The target is a PARP catalytic domain-containing protein from Clupeocephala, possibly shown as a single domain of the full protein. The binder is a 65-residue minibinder.

Target sequence: KEFFIDEKEFFDPDYDFDFTNLSDSADCMRGNETYERPKGWYRMALKVKGKYPEGDAWLGTNGWRSNSVPGEWPVSYHGTGLEGERGIISSHYKAGDGQVYGRGIYSTPELHEAEKYSKTFTSGSTGKTYTVIMQNRINPKKRQICDKYWLIPVPEGTSADEEKRIVESSIRPYGVLIKE
Starting binder, the first working design: MEDEEDLFYEFLALLFPRRFGLPRRYRDDDRGLLRVLFPPRFSDRQIERIIRYFTRRFGVRFFER

Predicted structure:
Amino acid sequence: KEFFIDEKEFFDPDYDFDFTNLSDSADCMRGNETYERPKGWYRMALKVKGKYPEGDAWLGTNGWRSNSVPGEWPVSYHGTGLEGERGIISSHYKAGDGQVYGRGIYSTPELHEAEKYSKTFTSGSTGKTYTVIMQNRINPKKRQICDKYWLIPVPEGTSADEEKRIVESSIRPYGVLIKE
Amino acid sequence: MEDEEDLFYEFLALLFPRRFGLPRRYRDDDRGLLRVLFPPRFSDRQIERIIRYFTRRFGVRFFER
């Protein structure tokens, strides 16, 4: 059987961006934090507008800009291997075991730090190998800043349903970054 | 359980045609529909789990022929 999807239900191509030719230029700020634009990567943007009940303020306004806008969340990166051996994006994010700063979802505003924990995968169609990093907005009222990492705590014993609710209110992927 | 996580990652690779050097036909549908061809190693049960995951989590609907 063949399946088809409406790619606009998962991807939002209006917000795709080719950062591979981006030169270092002016600093950017998002949610009152430095935003390290993902130089060297391609972004396939996820369809996230209209998906949350409080509206889209957490995304800020679109377009190139150097300054933060009110209500938006800062940007963080999540390498697929950051949560241990399984570093696979499952239900968005799961809390890992035995992590240095406690149980929870780890991400970082530092692109190269997230890349250290990323995994590669190989396309079955072409044989080419790619590195993937998730680009997120993270709720500054929910994160704990632990050195290079921003942690969303998920206590031991939290039910699976409550964990999903905590994650969805705290850290939200909005781009899939790809590098060959 | 963990099978869904592995399948999600591999399924994501099917959605990145031109950027991964895949043929344009994976991306090009005249009506904006993306053709999805699951590898033969995927069972019908695994495909159903992926479909449920994307439908529930991202609101993506899958159409069949």

Nothing here comes from an assay: the structures, and every effect on binding, are a model's predictions.

### Round 1: position 16, F to Y

In silico, F to Y at position 16 should lower affinity for the target. The working design keeps F16, which sits in the binder's first helix. Neither version settles into a trustworthy predicted placement on the target, so there are no contacts to compare. The mutation keeps the aromatic ring and adds a polar hydroxyl, which may be unwelcome if this position faces a greasy surface.

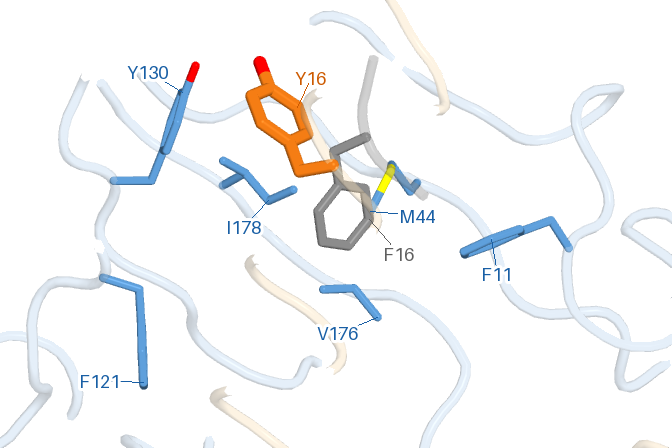
F to Y at position 16, with the old side chain in gray, the new one in orange, and target residues F11, M44, F121, Y130, V176 and I178 in blue. The close-ups each come from a single predicted structure, whose polar contacts are dashed; the text counts only contacts that most of the models share.

### Round 2: position 58, F to M

F to M at position 58 is likely a setback, by the model's estimate, and F58 stays. The residue lies in the binder's second helix. Again the model commits to no placement before or after, so the contacts cannot say why. Methionine is still hydrophobic but has no aromatic ring, and losing that ring is one possible cause.

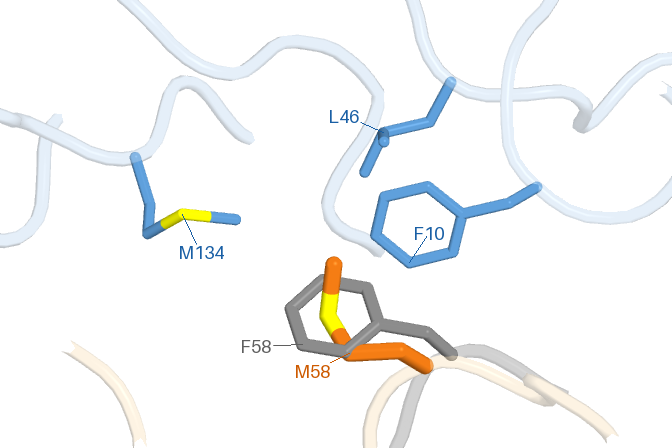
F to M at position 58, with the old binder laid onto the new pose and target residues F10, L46 and M134 drawn.

### Round 3: position 20, F to Y

Summary line: F to Y at position 20 and binding to the target. Predicted direction: downward. The working design keeps F20, near the end of the first helix. With no dependable pose on either side of the mutation, the explanation stays open. As at position 16, the only chemical change is an added hydroxyl, so the extra polarity may be what costs.

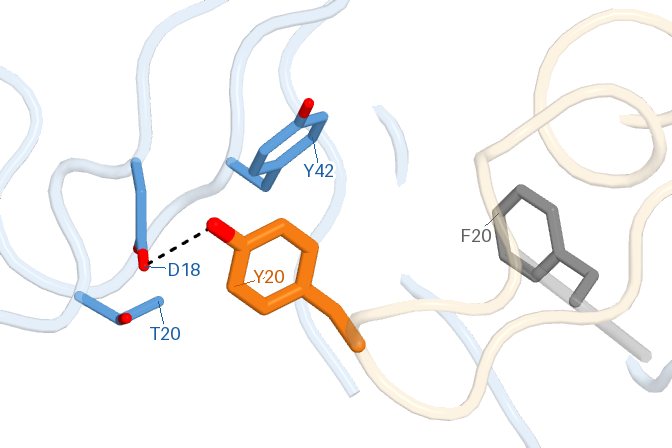
F to Y at position 20, with the old binder laid onto the new pose and target residues D18, T20 and Y42 drawn.

### Round 4: position 17, P to E

P to E at position 17, applied to this binder, is predicted to yield a far tighter binder of the target. E17 is carried forward in the working design. The old P17, in the first helix, had no reliable placement to read. The new E17 hydrogen-bonds to the target's S123, T126 and Y130, and also rests against T126 and Y130. Proline's side chain cannot hydrogen-bond, whereas glutamate's can, and that probably suits this polar patch of the target.

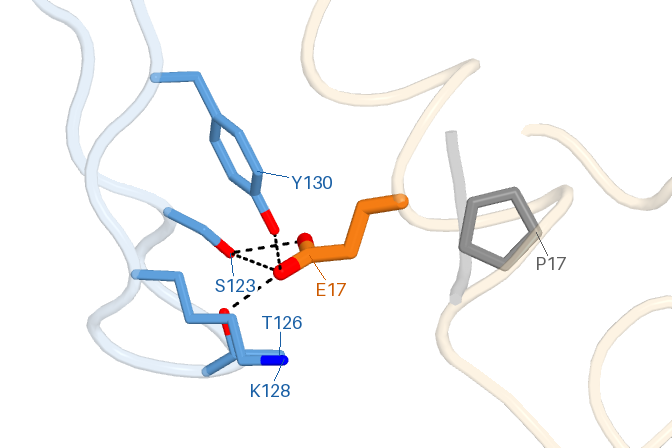
P to E at position 17, with target residues S123, T126, K128 and Y130 drawn.

### Round 5: position 10, E to R

With E to R at position 10 in place, the binder appears to underperform the working design by a wide margin in the model. E10 therefore stays. In the first helix, E10 lies against the target's F121. With R10 the predicted placement falls apart, and no contact can be read with confidence. The mutation swaps a negative charge for a positive one, and the lost negative charge may be the problem.

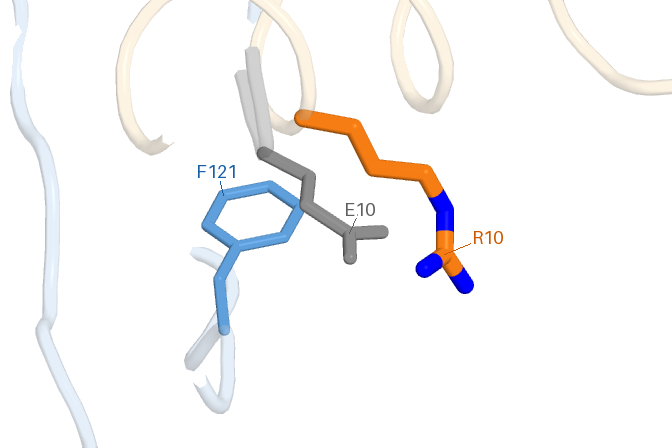
E to R at position 10, with target residue F121 drawn.

### Round 6: position 12, L to S

In silico, L to S at position 12 should lower affinity for the target, and by a lot. L12 is retained. It sits in the first helix and nestles among three hydrophobic target residues, F10, V132 and V176. S12 leaves the model without a firm pose. Serine is small and polar, so it probably cannot fill the greasy space that leucine occupies.

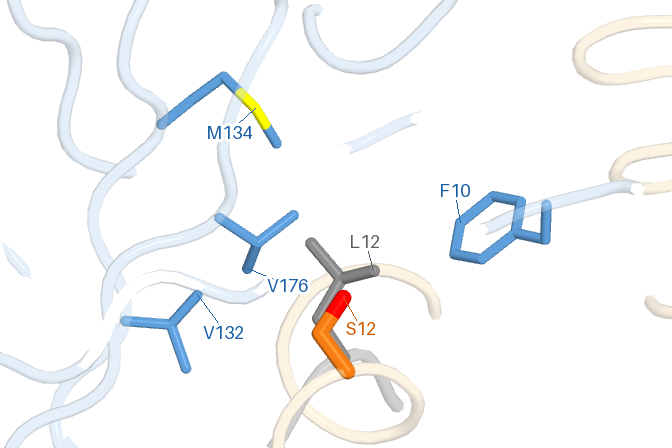
L to S at position 12, with target residues F10, V132, M134 and V176 drawn.

### Round 7: position 34, L to Q

L to Q at position 34 is likely a severe setback, according to the model. The working design keeps L34. This residue belongs to the binder's first strand, where its backbone hydrogen-bonds with the backbone of the target's I5 while its side chain touches I5 and E7. With Q34, no dependable placement remains. Glutamine has a backbone too, so the likelier culprit is its polar side chain, set where leucine had met I5.

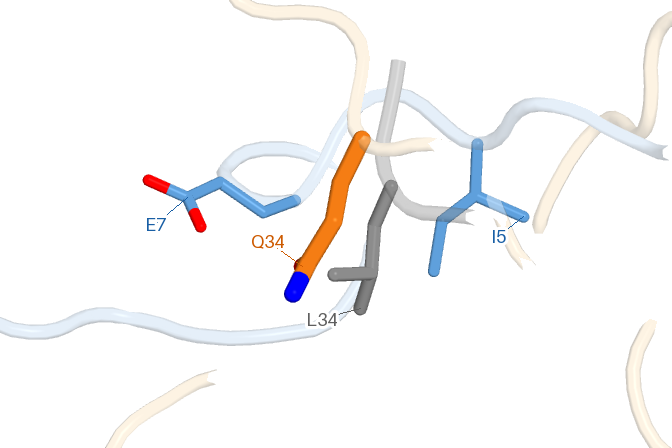
L to Q at position 34, with target residues I5 and E7 drawn.

### Round 8: position 12, L to F

Summary line: L to F at position 12 and binding to the target. Predicted direction: downward. L12 stays in the working design. F12 still touches the target's F10 and V176, but trades V132 for M134. Elsewhere, the binder's L14 lets go of S123, F58 of P173, and E64 of K1. Phenylalanine is as greasy as leucine but larger, so its bulk may be what disturbs the fit.

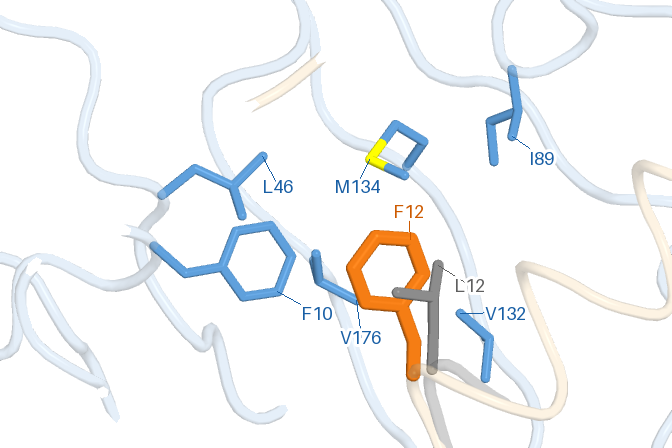
L to F at position 12, with target residues F10, L46, I89, V132, M134 and V176 drawn.

### Round 9: position 65, R to E

R to E at position 65, applied to this binder, is predicted to yield a far looser binder of the target. R65 is kept. It is the binder's last residue, in its second strand, and it lies against the target's F4. E65 does the same, so the listed contacts do not explain the drop. The mutation does reverse the charge, and the target's E2 is close by in sequence, so repulsion between negative charges is a possible reason.

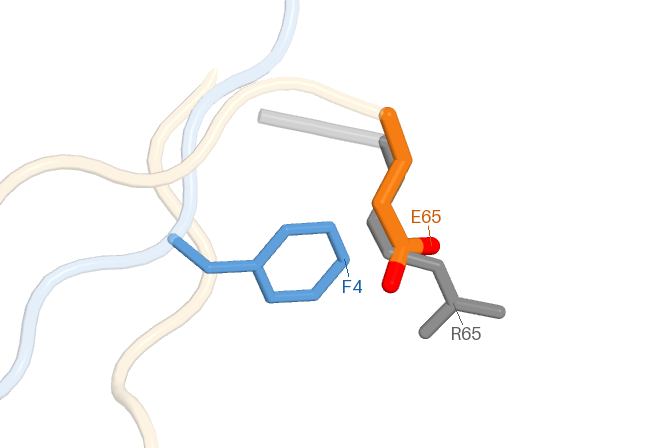
R to E at position 65, with the old binder laid onto the new pose and target residue F4 drawn.

### Round 10: position 10, E to I

With E to I at position 10 in place, the binder appears, in the model, to fall far behind the working design. E10 remains. I10 still touches the target's F121, so keeping that one contact is not enough. The only other change listed is that the binder's L14 no longer meets S123. Isoleucine carries no charge, which fits the earlier reading that the negative charge at this position matters.

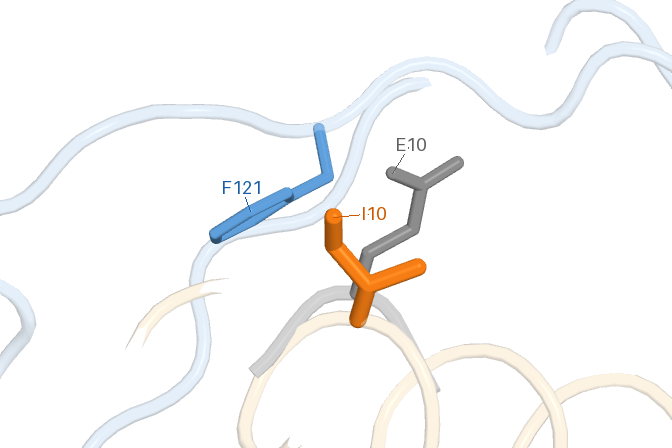
E to I at position 10, with target residue F121 drawn.

### Round 11: position 58, F to N

In silico, F to N at position 58 should lower affinity for the target substantially. F58 stays in the working design. It leans on the target's F10 and P173, whereas N58 reaches only F10. The binder's E5 gains a contact with T80, while L14 loses S123. Asparagine is smaller, polar and without an aromatic ring, so it probably covers this hydrophobic spot poorly.

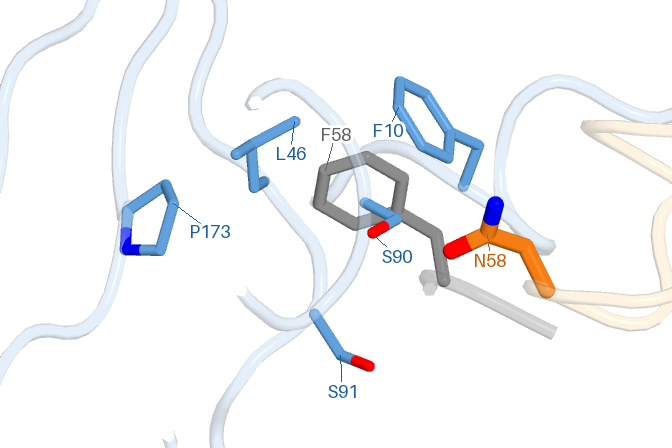
F to N at position 58, with target residues F10, L46, S90, S91 and P173 drawn.

### Round 12: position 37, L to V

L to V at position 37 is likely a major setback, on the model's reckoning. The working design keeps L37, a loop residue whose side chain rests on the target's E2. V37 makes only faint contact with K1 and E2. Two contacts also vanish elsewhere: the binder's L14 with S123, and E64 with K1. Valine is shorter than leucine, so it may simply not reach far enough.

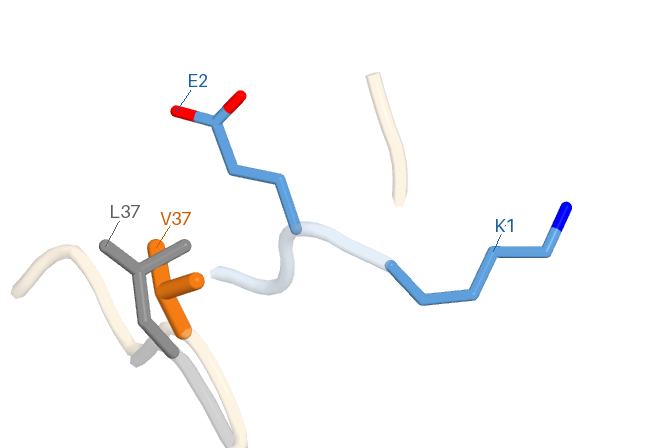
L to V at position 37, with target residues K1 and E2 drawn.

### Round 13: position 60, V to Y

Summary line: V to Y at position 60 and binding to the target. Predicted direction: steeply downward. V60 is retained. This loop residue touches the target's I5, E9 and F10. Y60 gains a hydrogen bond to the backbone of F10 and still touches F10, but drops I5 and E9. Around it, E5 picks up T80 and F58 picks up M134, while L12 loses F10, L34 loses I5, and R61 loses its backbone hydrogen bond to E9. Tyrosine is much bulkier than valine, and that size may upset the neighbors.

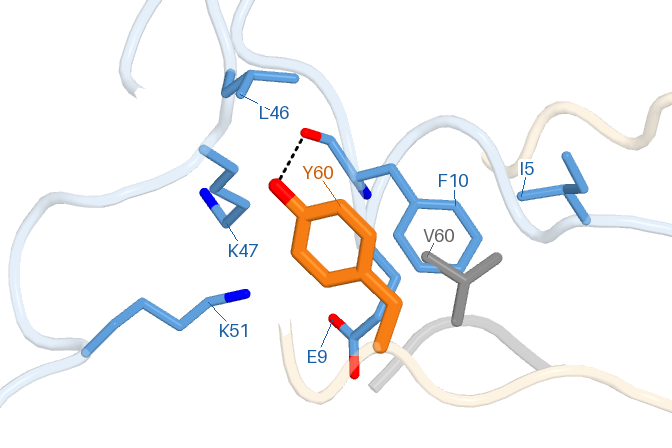
V to Y at position 60, with target residues I5, E9, F10, L46, K47 and K51 drawn.

### Round 14: position 8, F to Y

F to Y at position 8, applied to this binder, is predicted to yield a tighter binder of the target. Y8 joins E17 in the working design. Neither F8 nor Y8, in the first helix, holds a lasting contact with the target. The changes lie elsewhere: E5 now touches T80, D6 hydrogen-bonds to T80, and L15 touches I5, while Y9 loses a hydrogen bond to H78 and L14 loses S123. The gain may come through these neighbors, but the contacts do not show how.

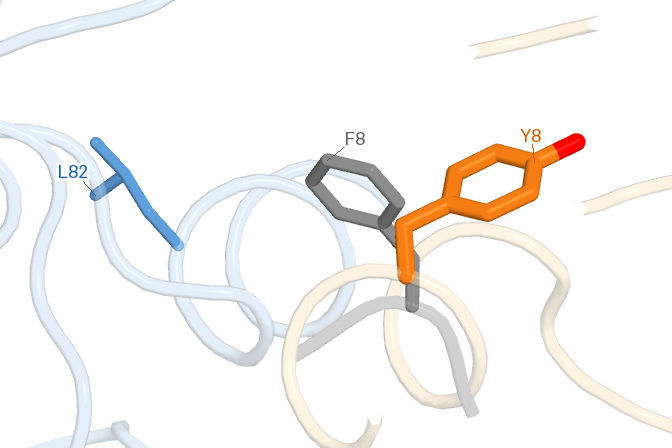
F to Y at position 8, with target residue L82 drawn.

### Round 15: position 19, R to Y

With R to Y at position 19 in place, the binder appears to underperform the working design heavily, as modelled. R19 stays. In the first helix, it forms salt bridges with the target's E7 and D16 and lies over F11 and M44. Y19 keeps F11 and M44 and touches E7, but it has no positive charge to pair with either acid, which is the likely cost. G32 gains a backbone hydrogen bond with E7 and R35 a contact with E2, while E5 loses its bond to H78, D6 its bond to T80, and L15 its contact with I5.

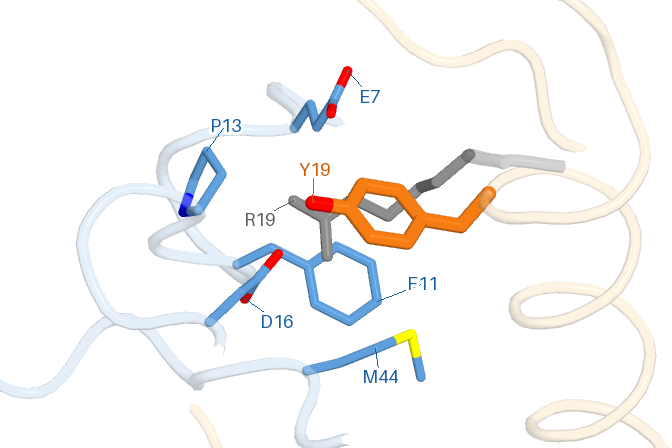
R to Y at position 19, with target residues E7, F11, P13, D16 and M44 drawn.

### Round 16: position 10, E to R

In silico, E to R at position 10, now tried with Y8 and E17 present, should lower affinity for the target sharply. E10 is kept. R10 holds no lasting contact, so F121 is lost. The binder's D44 gains a salt bridge with K1, but E5 loses its hydrogen bond to H78 and D6 its bond to T80. E5 also moves away from the like-charged E83, which evidently does not compensate. The need for a negative charge at position 10 remains a fitting explanation.

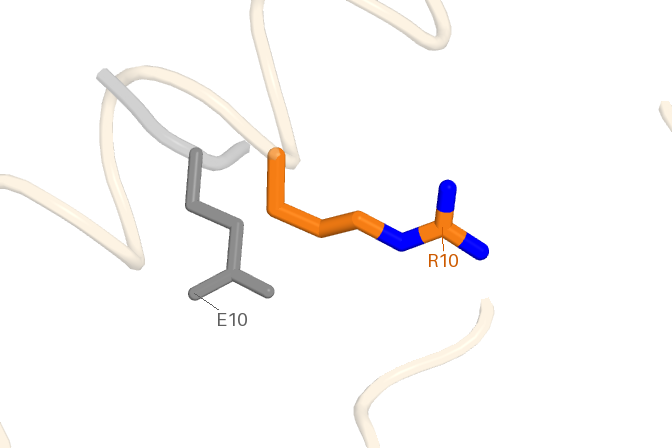
E to R at position 10, with the old binder laid onto the new pose and no target residue close enough to be drawn.

### Round 17: position 20, F to R

F to R at position 20 is likely a severe setback in the model's view. The working design keeps F20, which packs against the target's Y42 and M44. R20 instead forms a salt bridge with E180 and comes near K128, which is also positive. The whole pose shifts: Y9 gains K119 and E10 gains S123, while E5 loses H78 and T80 and moves away from E83. A charged side chain probably makes a poor substitute for an aromatic one here.

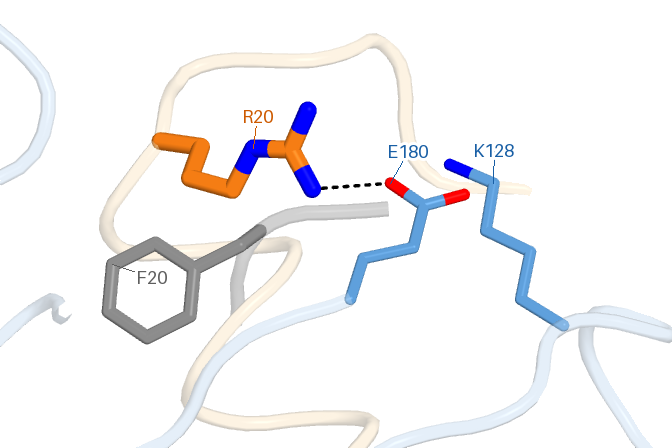
F to R at position 20, with the old binder laid onto the new pose and target residues K128 and E180 drawn.

### Round 18: position 17, E to K

Summary line: E to K at position 17 and binding to the target. Predicted direction: steeply downward. E17 stays. It hydrogen-bonds to the target's S123, T126 and Y130, and with K17 no trustworthy pose is left to show what replaces those bonds. The charge flips from negative to positive, and the target's own K128 lies in this same stretch, so repulsion may contribute.

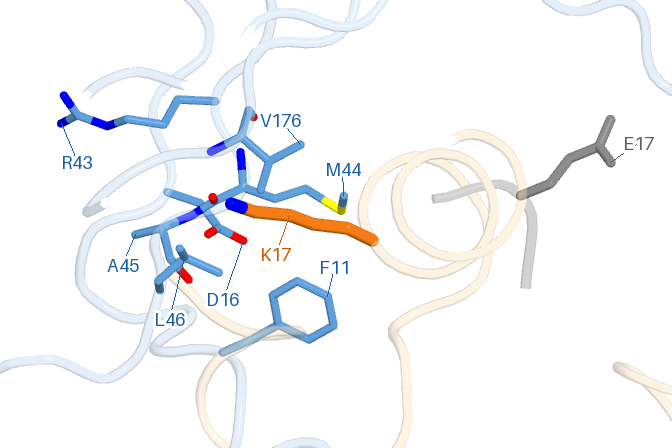
E to K at position 17, with the variant laid onto the earlier design's pose and target residues F11, D16, R43, M44, A45, L46 and V176 drawn.

### Where the working design ends up

The overall best is the starting binder with two mutations, P to E at position 17 and F to Y at position 8. It is predicted to bind far better than the start.

Final binder: MEDEEDLYYEFLALLFERRFGLPRRYRDDDRGLLRVLFPPRFSDRQIERIIRYFTRRFGVRFFER

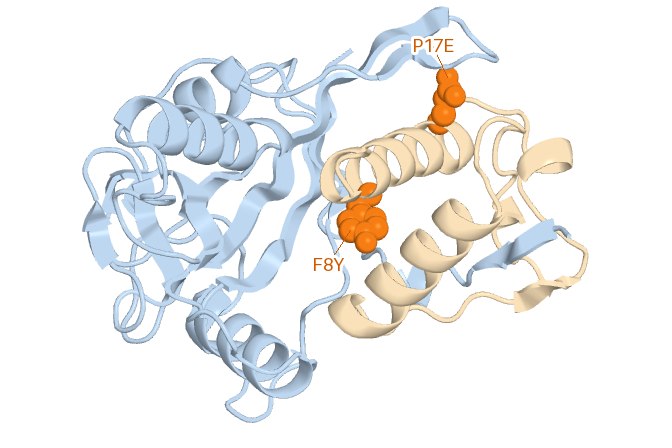
The whole final complex, with the target in pale blue, the binder in pale orange, and the side chains that differ from the start shown as orange spheres.

### What this target wants from a binder

The predictions favor a first helix that mixes greasy and charged side chains. Position 12 wants leucine: serine is too small and polar, and phenylalanine seems too large for the pocket around the target's F10, V132 and V176. Position 20 wants a plain aromatic ring against Y42 and M44, and position 16 appears to want the same, though only tyrosine was tried there.

Charge has to match its place. Glutamate is favored at position 17, beside S123, T126 and Y130, and at position 10, near F121, where neither arginine nor isoleucine serves. Arginine is favored at position 19, facing E7 and D16. At position 65 it pairs with E2 in the final model, and glutamate there is predicted to cost a great deal.

The target's first strand, E2 to I5, is met by backbone hydrogen bonds from binder positions 34, 36, 63 and 65. Leucine suits position 34, and glutamine does not. Nearby, the predictions favor leucine at 37, phenylalanine at 58 and valine at 60.

Tyrosine at position 8 helps without a lasting contact of its own, so its lesson is the least certain. What to avoid is clearer: reversed charges at 10, 17 and 65, polar replacements at buried greasy positions, and added bulk at 12 and 60.